# Nanobody substitutions against dihydroneopterin aldolase

The target is 7,8-dihydroneopterin aldolase from Legionellales.

Target sequence: MDTLHIKALNVSTKIGVYAWEQRINQQLLIDISIETDISACEDDLSKTIDYAALCETVTHFVEANSFQLIETVANEVAQLIQQQFKVAQITVAVSKPHAVKNAGTIQVIVRR

Starting nanobody, numbered sequentially along the chain: EVQLVESGGGLVQAGGSLRLSCVASGITIEDRFMAWYRQPPGNERDWVATIHKDSTFYADSVKGRFTVSRDNAKNTLYLQMNSLEPEDTATYYCWDFRSKIWGQGTLVTVSS

Structure prediction before any mutation:
């Protein structure tokens, strides 16, 4: 089984448990991995995942909402993709750079 | 309390058109990430269309035939369905991802 990877999709949203975080936009990085069969696409977009539409949909969703926890972002993005693109197995990783002073990033990974 | 009420369904012959409405209360639909889904008899709920701000997205099976729109003054989401086919027979639901509320649905039956 082949894999479609979308790496480091950059989205801007209100994220965090503190009141000041809910007043500003912060960057999150989203990685999306979808198991698929690439050999069946026949160079035909209708027979494979439209990753441009997927990225645009996820970006619009995250930017239209506010969140306290990156766990919520990861879970809800996974739900959105499964529902709208009918994928069976998906991994979504959400990274919040600078969430902890002495960590480069904090990342939550959900597999559905 | 958030409520979504779908209407406009009915029996229509193949090739015909219907316009579905989803009246929202308890939320303002302006700029909201909202979608239409449908559940064919005996099957899972399938994504149909999504709208956020001025952006719209469609499942491949309905592209070019269905149009999602909204009227912010009436707080109402619409689905214009043209060139209907028997495969479009389903109960249609509107969905607000943020509140996680489904409406009760409106049945569309397309006869051959």
């Amino acid at each position: 089984m082949d894999t479609l990877h979308i790496k480091a999709l950059n989205v801007s949203t209100k994220i965090g448990v503190y009141a000041w975080e809910q007043r500003i936009n912060q960057q999150l990085l989203i990685d999306i991995s979808i198991e698929t069969d690439i050999s069946a696409c026949e160079d035909d977009l209708s027979k494979t995942i439209d990753y441009a539409a997927l990225c645009e949909t996820v970006t619009h969703f995250v930017e239209a909402n506010s969140f306290q926890l990156i766990e919520t972002v990861a879970n809800e993005v996974a739900q959105l993709i499964q529902q709208q693109f009918k994928v069976a197995q998906i991994t979504v990783a959400v990274s919040k750079p600078h969430a902890v002073k002495n960590a480069g990033t904090i990342q939550v990974i959900v597999r559905r | 309390e958030v409520q979504l009420v779908e209407s406009g369904g009915g029996l229509v012959q193949a090739g015909g058109s219907l316009r579905l409405s989803c009246v929202a209360s308890g939320i303002t639909i302006e700029d909201r990430f909202m979608a239409w889904y449908r559940q064919p008899p005996g099957n899972e709920r399938d994504w149909v269309a999504t709208i956020h701000k001025d952006s719209t997205f469609y499942a491949d099976s309905v592209k070019g035939r269905f149009t999602v729109s909204r009227d912010n003054a009436k707080n109402t989401l619409y689905l214009q369905m043209n060139s209907l086919e028997p495969e479009d027979t389903a109960t249609y639901y509107c969905w607000d991802f943020r509140s996680k509320i489904w409406g009760q649905g409106t049945l569309v039956t397309v006869s051959s």

All structures and binding effects described here come from a prediction model, not from laboratory experiments.

1. Q: With the starting nanobody as the template, what do F33L in CDR1 and R98A and K100D in CDR3 do? A: Predicted binding is weaker. The mutant gives up an aromatic ring and two positive charges, but neither it nor the template is placed reliably on the target, so contacts cannot explain the result.

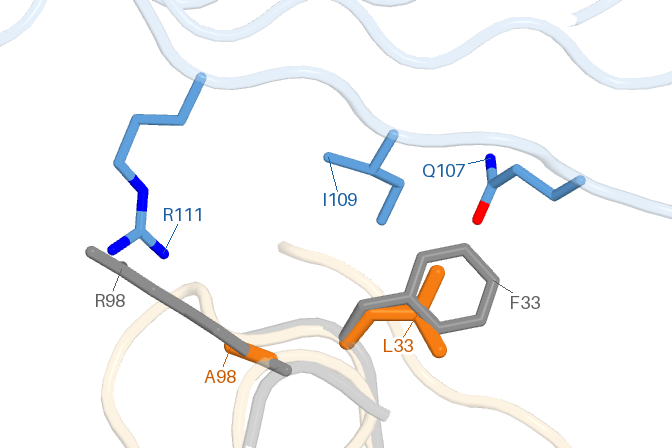
F33L and R98A near target Gln107, Ile109 and Arg111, with the old binder laid onto the new pose (old side chains gray, new orange, target residues blue). Dashes in these pictures mark polar contacts in a single prediction; the text goes by what most predictions agree on, which may be fewer bonds.

2. Q: How does H52Y in CDR2 fare? A: Predicted affinity rises, and this mutant becomes the template. The nanobody now has a defined position, with its Tyr52 against target His60 and Ala64. The larger ring plausibly covers this helical surface better than histidine can.

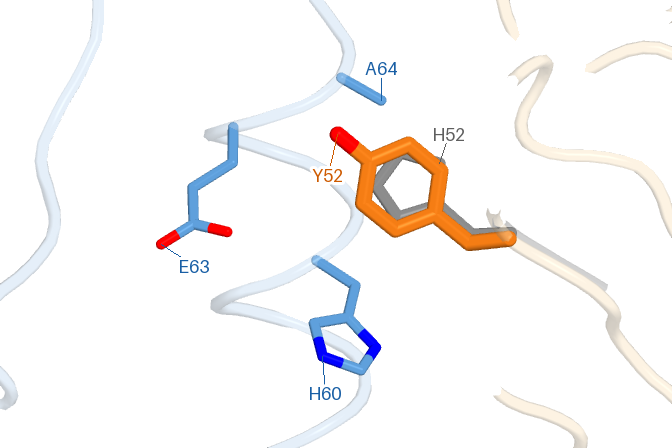
H52Y beside target His60, Glu63 and Ala64.

3. Q: What follows from F57Q in CDR2 with F97A and R98I in CDR3? A: Predicted binding is greatly reduced. In the template, Phe57 lies against target Glu56 and His60, Phe97 meets target Phe61 and Leu80, and Arg98 hydrogen-bonds to the backbone of target Ala64. The mutant has no dependable placement, and losing either ring or the hydrogen bond could contribute.

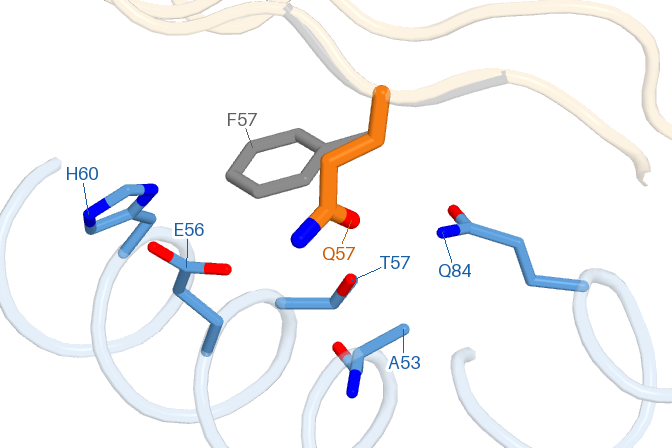
F57Q laid onto the template's pose, near target Glu56, Thr57 and His60.

4. Q: What does R98T in CDR3 do alone? A: The mutant is predicted to bind worse, and its position is uncertain. Threonine is much shorter than arginine and, in this template, may not reach the backbone of target Ala64 to keep the hydrogen bond.

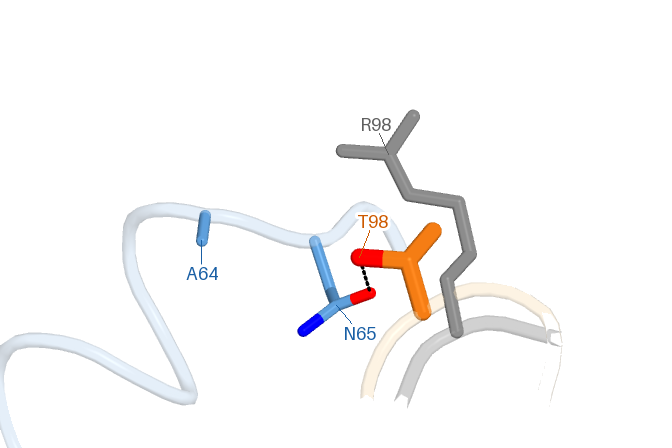
R98T beside target Ala64 and Asn65.

5. Q: What happens with F33Y, F57N and F97Y, one in each CDR? A: Predicted affinity falls, and no clear binding arrangement emerges. The template's Phe33 touches target His60, Phe61 and Leu80, sharing the last two with binder Phe97. Added hydroxyls may suit this largely nonpolar patch poorly, or asparagine may be an inadequate replacement for the ring against target Glu56 and His60.

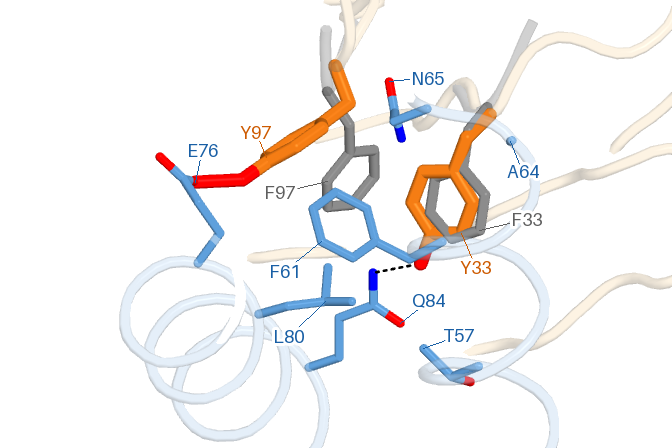
F33Y and F97Y near target Thr57, Phe61 and Leu80.

6. Q: How do M34L in CDR1, F57M in CDR2 and R98T in CDR3 fare together? A: Predicted binding is much stronger, and all three enter the template. Binder Met57 lies along target Glu56 and Thr57, where phenylalanine met Glu56 and His60. Binder Thr98 touches and hydrogen-bonds to Asn65 in a target loop, replacing the bond to target Ala64. Binder position 34 has no steady contact before or after. Elsewhere, binder Ser55 gains a hydrogen bond to target Glu56, while binder Thr50 loses one to target Gln84. Flexible methionine may let CDR2 settle differently, but no substitution can take sole credit. Since R98T alone is unfavorable, its partners evidently matter.

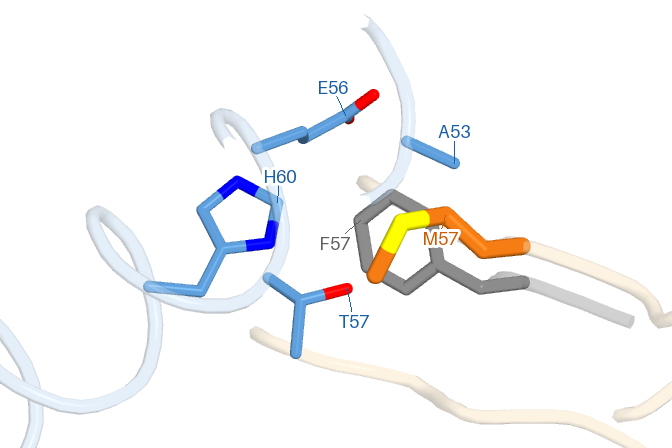
F57M beside target Ala53, Glu56, Thr57 and His60.

7. Q: What is the effect of F97G in CDR3? A: Predicted affinity falls sharply. Glycine removes the ring that covers target Phe61 and Leu80, and the model cannot settle on a placement. In this template, apparently, nothing makes up for that hydrophobic contact.

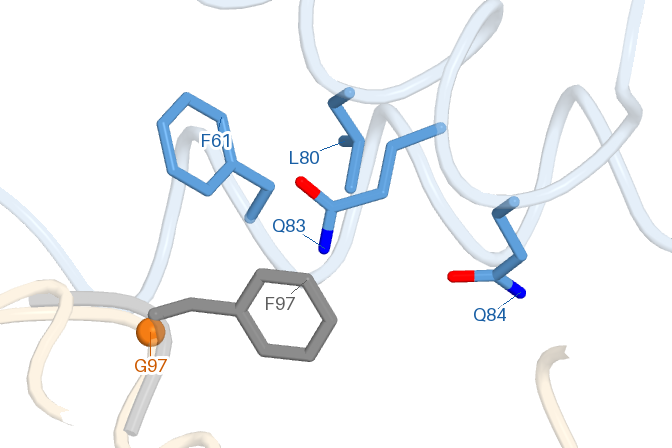
F97G laid onto the template's pose, near target Phe61 and Leu80.

8. Q: What about S55H and M57T in CDR2 with T98N in CDR3? A: This mutant is predicted to bind far worse, and its contacts are unresolved. Histidine may be too bulky to keep serine's hydrogen bond to target Glu56, and threonine too short to match methionine along target Glu56 and Thr57. The hydrogen bond to target Asn65 may also suffer.

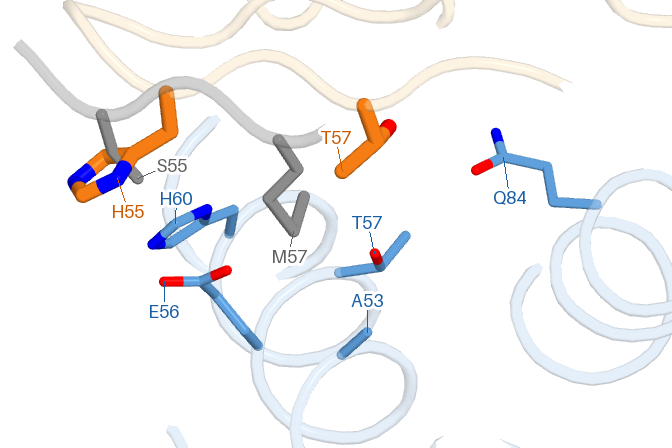
M57T and S55H near target Ala53, Glu56 and Thr57.

9. Q: What do F33D, S55G and F97K, one in each CDR, do? A: Predicted binding is much weaker, with no trustworthy placement. Charged side chains replace both rings that meet target Phe61, and burying charges there is probably costly. Glycine also removes the hydroxyl available to bond with target Glu56.

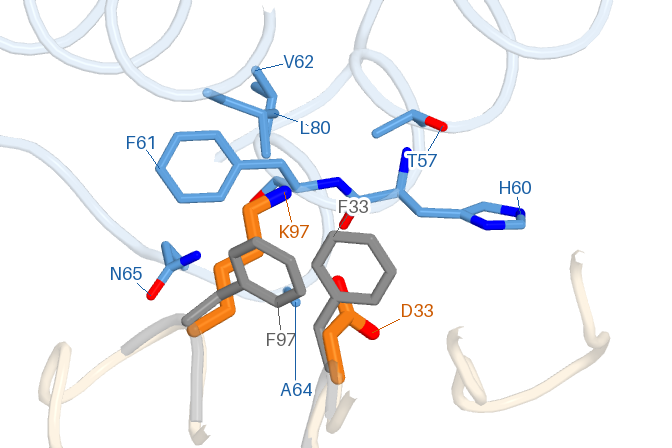
F97K and F33D laid onto the template's pose, near target His60, Phe61 and Leu80.

10. Q: How does Y52Q in CDR2 fare? A: There is a large fall in predicted affinity, and the binding position becomes unclear. The template's Tyr52 spans target His60, Glu63 and Ala64. Glutamine can still form hydrogen bonds but has no broad, flat face, which suggests that the ring matters here.

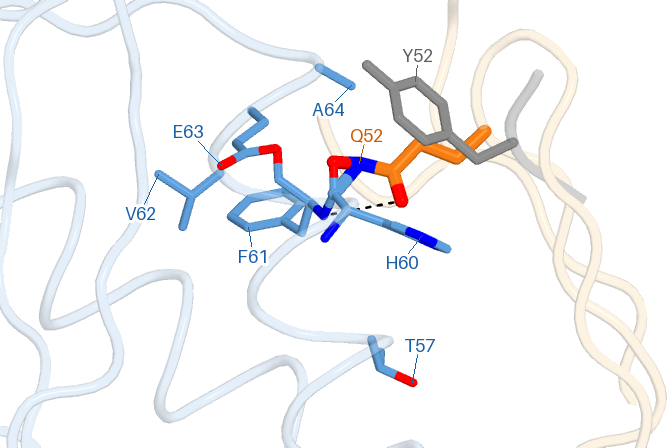
Y52Q beside target His60, Glu63 and Ala64.

11. Q: What results from M57N in CDR2 with F97Y and T98N in CDR3? A: Predicted binding is strongly reduced. In the template, these positions meet target Glu56 and Thr57, Phe61 and Leu80, and Asn65, respectively. Greater polarity at the first two may be unfavorable, but without a reliable mutant structure the cause remains open.

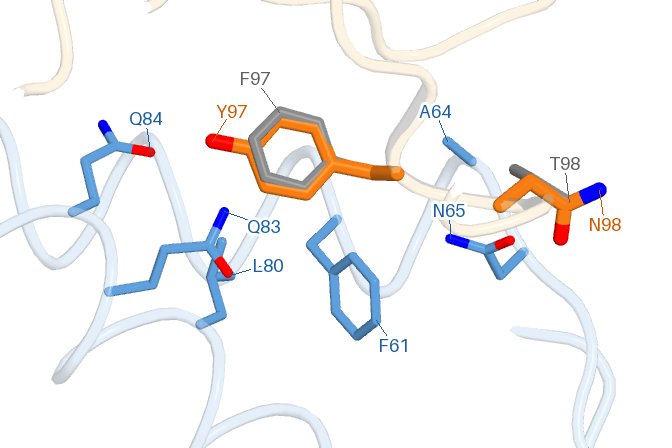
F97Y and T98N laid onto the template's pose, near target Phe61, Asn65 and Leu80.

12. Q: What happens with F33L in CDR1 and Y52T and S55T in CDR2? A: The mutant is predicted to bind much worse and finds no definite position. The template's Phe33 and Tyr52 together cover target Thr57, His60, Phe61, Glu63 and Ala64, and smaller side chains probably leave gaps along this helix. An extra methyl at binder position 55 could also disturb the bond to target Glu56.

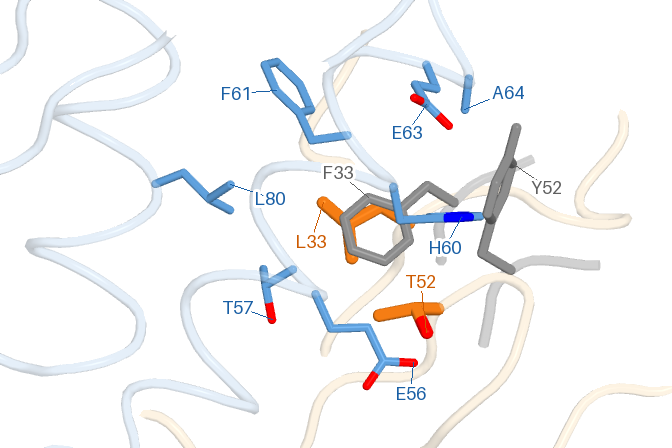
F33L and Y52T near target Thr57, His60, Phe61 and Ala64.

13. Q: How do F33L, Y52R and K100T, one in each CDR, fare? A: Predicted affinity falls steeply, leaving the placement in doubt. Both rings against target His60 disappear, and neutral threonine cannot reproduce the salt bridge from binder Lys100 to target Glu76. Any of these losses may contribute.

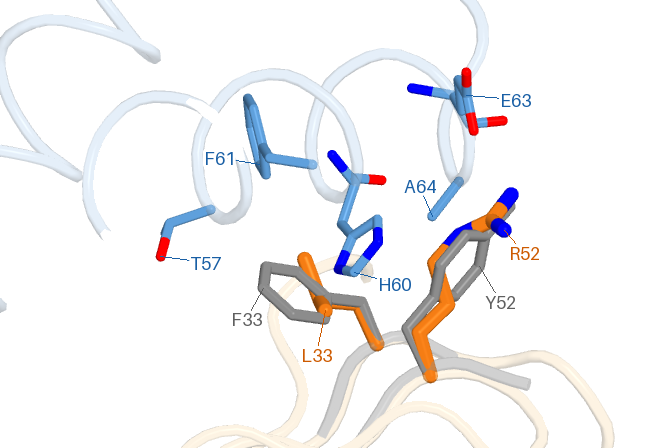
Y52R and F33L laid onto the template's pose, near target His60, Phe61 and Ala64.

14. Q: What about Y52R and S55P in CDR2 with K100S in CDR3? A: Predicted binding is far weaker, and no new contacts can be assigned. Binder Phe33 remains, but apparently cannot offset losing the tyrosine ring, the serine hydroxyl near target Glu56 and the charge paired with target Glu76. Proline may also distort CDR2.

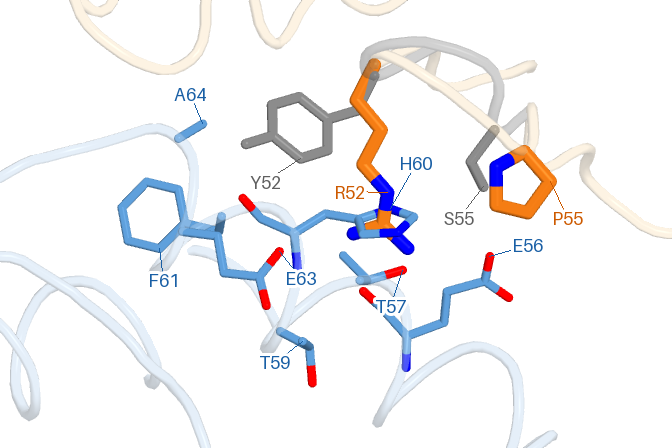
Y52R and S55P laid onto the template's pose, near target Glu56, His60 and Glu63.

15. Q: What does I29L in CDR1 do? A: Predicted binding is reduced. Neither side chain makes a lasting contact with the target, so the contacts offer no explanation.

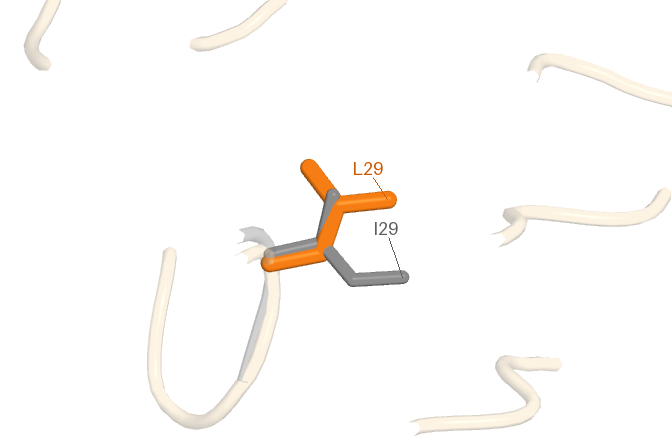
I29L, with no target residue close enough to be drawn.

16. Q: What follows from I29L in CDR1 with F97G and T98A in CDR3? A: Predicted binding is greatly improved, and this mutant becomes the template. Binder Leu29 still has no steady contact. Binder Gly97 only grazes target Phe61 and Asn65, where the ring covered Phe61 and Leu80, and binder Ala98 brushes target Asn65 without the former hydrogen bond. Binder Met57 also loses target Thr57. However, binder Trp95 now rests against target Leu80 and Gln83, and binder Lys100 against target Phe61. A less bulky CDR3 may let these neighbors take over the hydrophobic patch. I29L and F97G are each unfavorable alone and T98A is not tried alone, so the gain belongs to the combination.

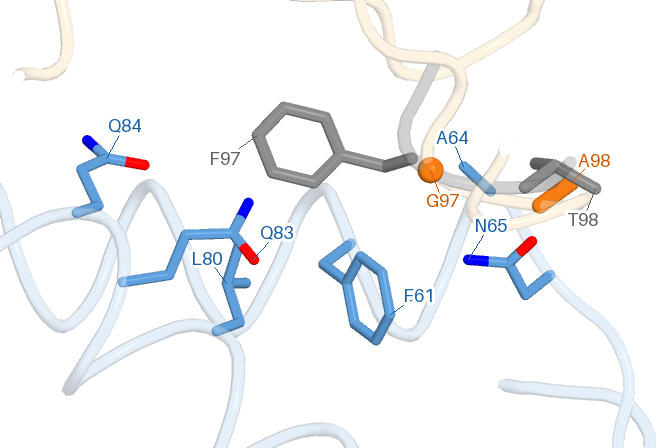
F97G and T98A near target Phe61, Asn65, Leu80 and Gln83.

17. Q: How do Y52R in CDR2 and W95S and G97Q in CDR3 fare? A: The mutant is predicted to bind far worse, and it sits differently on the target. Binder Arg52 trades tyrosine's contacts with target His60 and Ala64 for target Phe61, Asn65, Phe67 and Glu76, forming a salt bridge with the last. Binder Gln97 makes a backbone hydrogen bond to target Gln79 in place of glycine's light contacts, while binder Ser95 loses tryptophan's hold on target Leu80 and Gln83. The new bonds seem unable to repay the loss of two aromatic side chains.

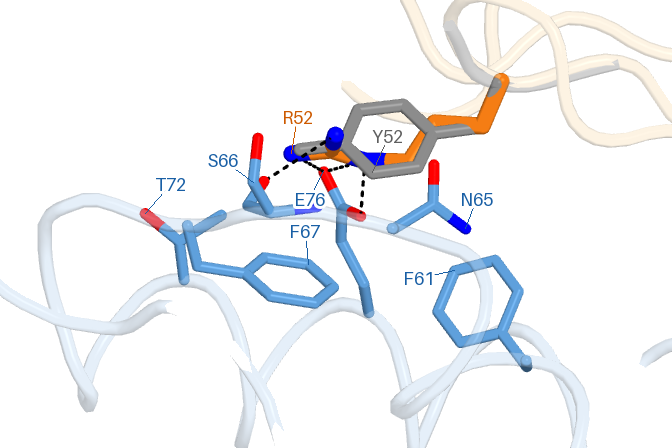
Y52R near target Phe61, Asn65, Phe67 and Glu76, with the old binder laid onto the new pose.

The best design is mutant 16, which carries I29L, M34L, H52Y, F57M, F97G and R98A relative to the start. It is predicted to bind far better than the starting nanobody, with a confidently modelled interface.

Final sequence: EVQLVESGGGLVQAGGSLRLSCVASGITLEDRFLAWYRQPPGNERDWVATIYKDSTMYADSVKGRFTVSRDNAKNTLYLQMNSLEPEDTATYYCWDGASKIWGQGTLVTVSS

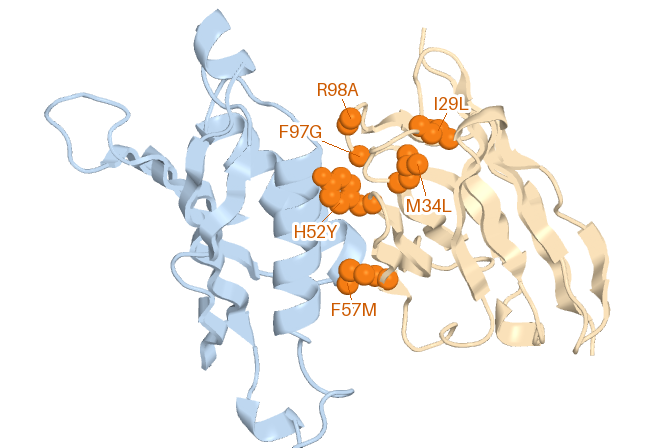
The final complex, with the target pale blue, the binder pale orange and side chains that differ from the start as orange spheres.

The predictions favor a binder that covers the target's helical patch around His60, Phe61 and Leu80 with aromatic side chains, here Phe33, Tyr52 and Trp95. Around these they favor a small hydrogen-bonding Ser55 facing target Glu56, a flexible nonpolar Met57 against target Ala53 and Glu56, and a positive Lys100 paired with target Glu76. The binder's framework contributes too, although no mutant tests it: Tyr37 and Trp102 meet target Gln83, Trp47 meets target Gln84, and Glu44 and Arg45 engage target Lys86 through a salt bridge and a backbone hydrogen bond, respectively.

The predictions disfavor removing the ring at binder position 52. They also disfavor combinations that put smaller or polar residues at 33, 57 or 95, replace Ser55, or remove the positive charge at 100. Glycine at 97 is favored only alongside Leu29 and Ala98, so avoid removing that position's phenylalanine unless other side chains can cover target Phe61 and Leu80.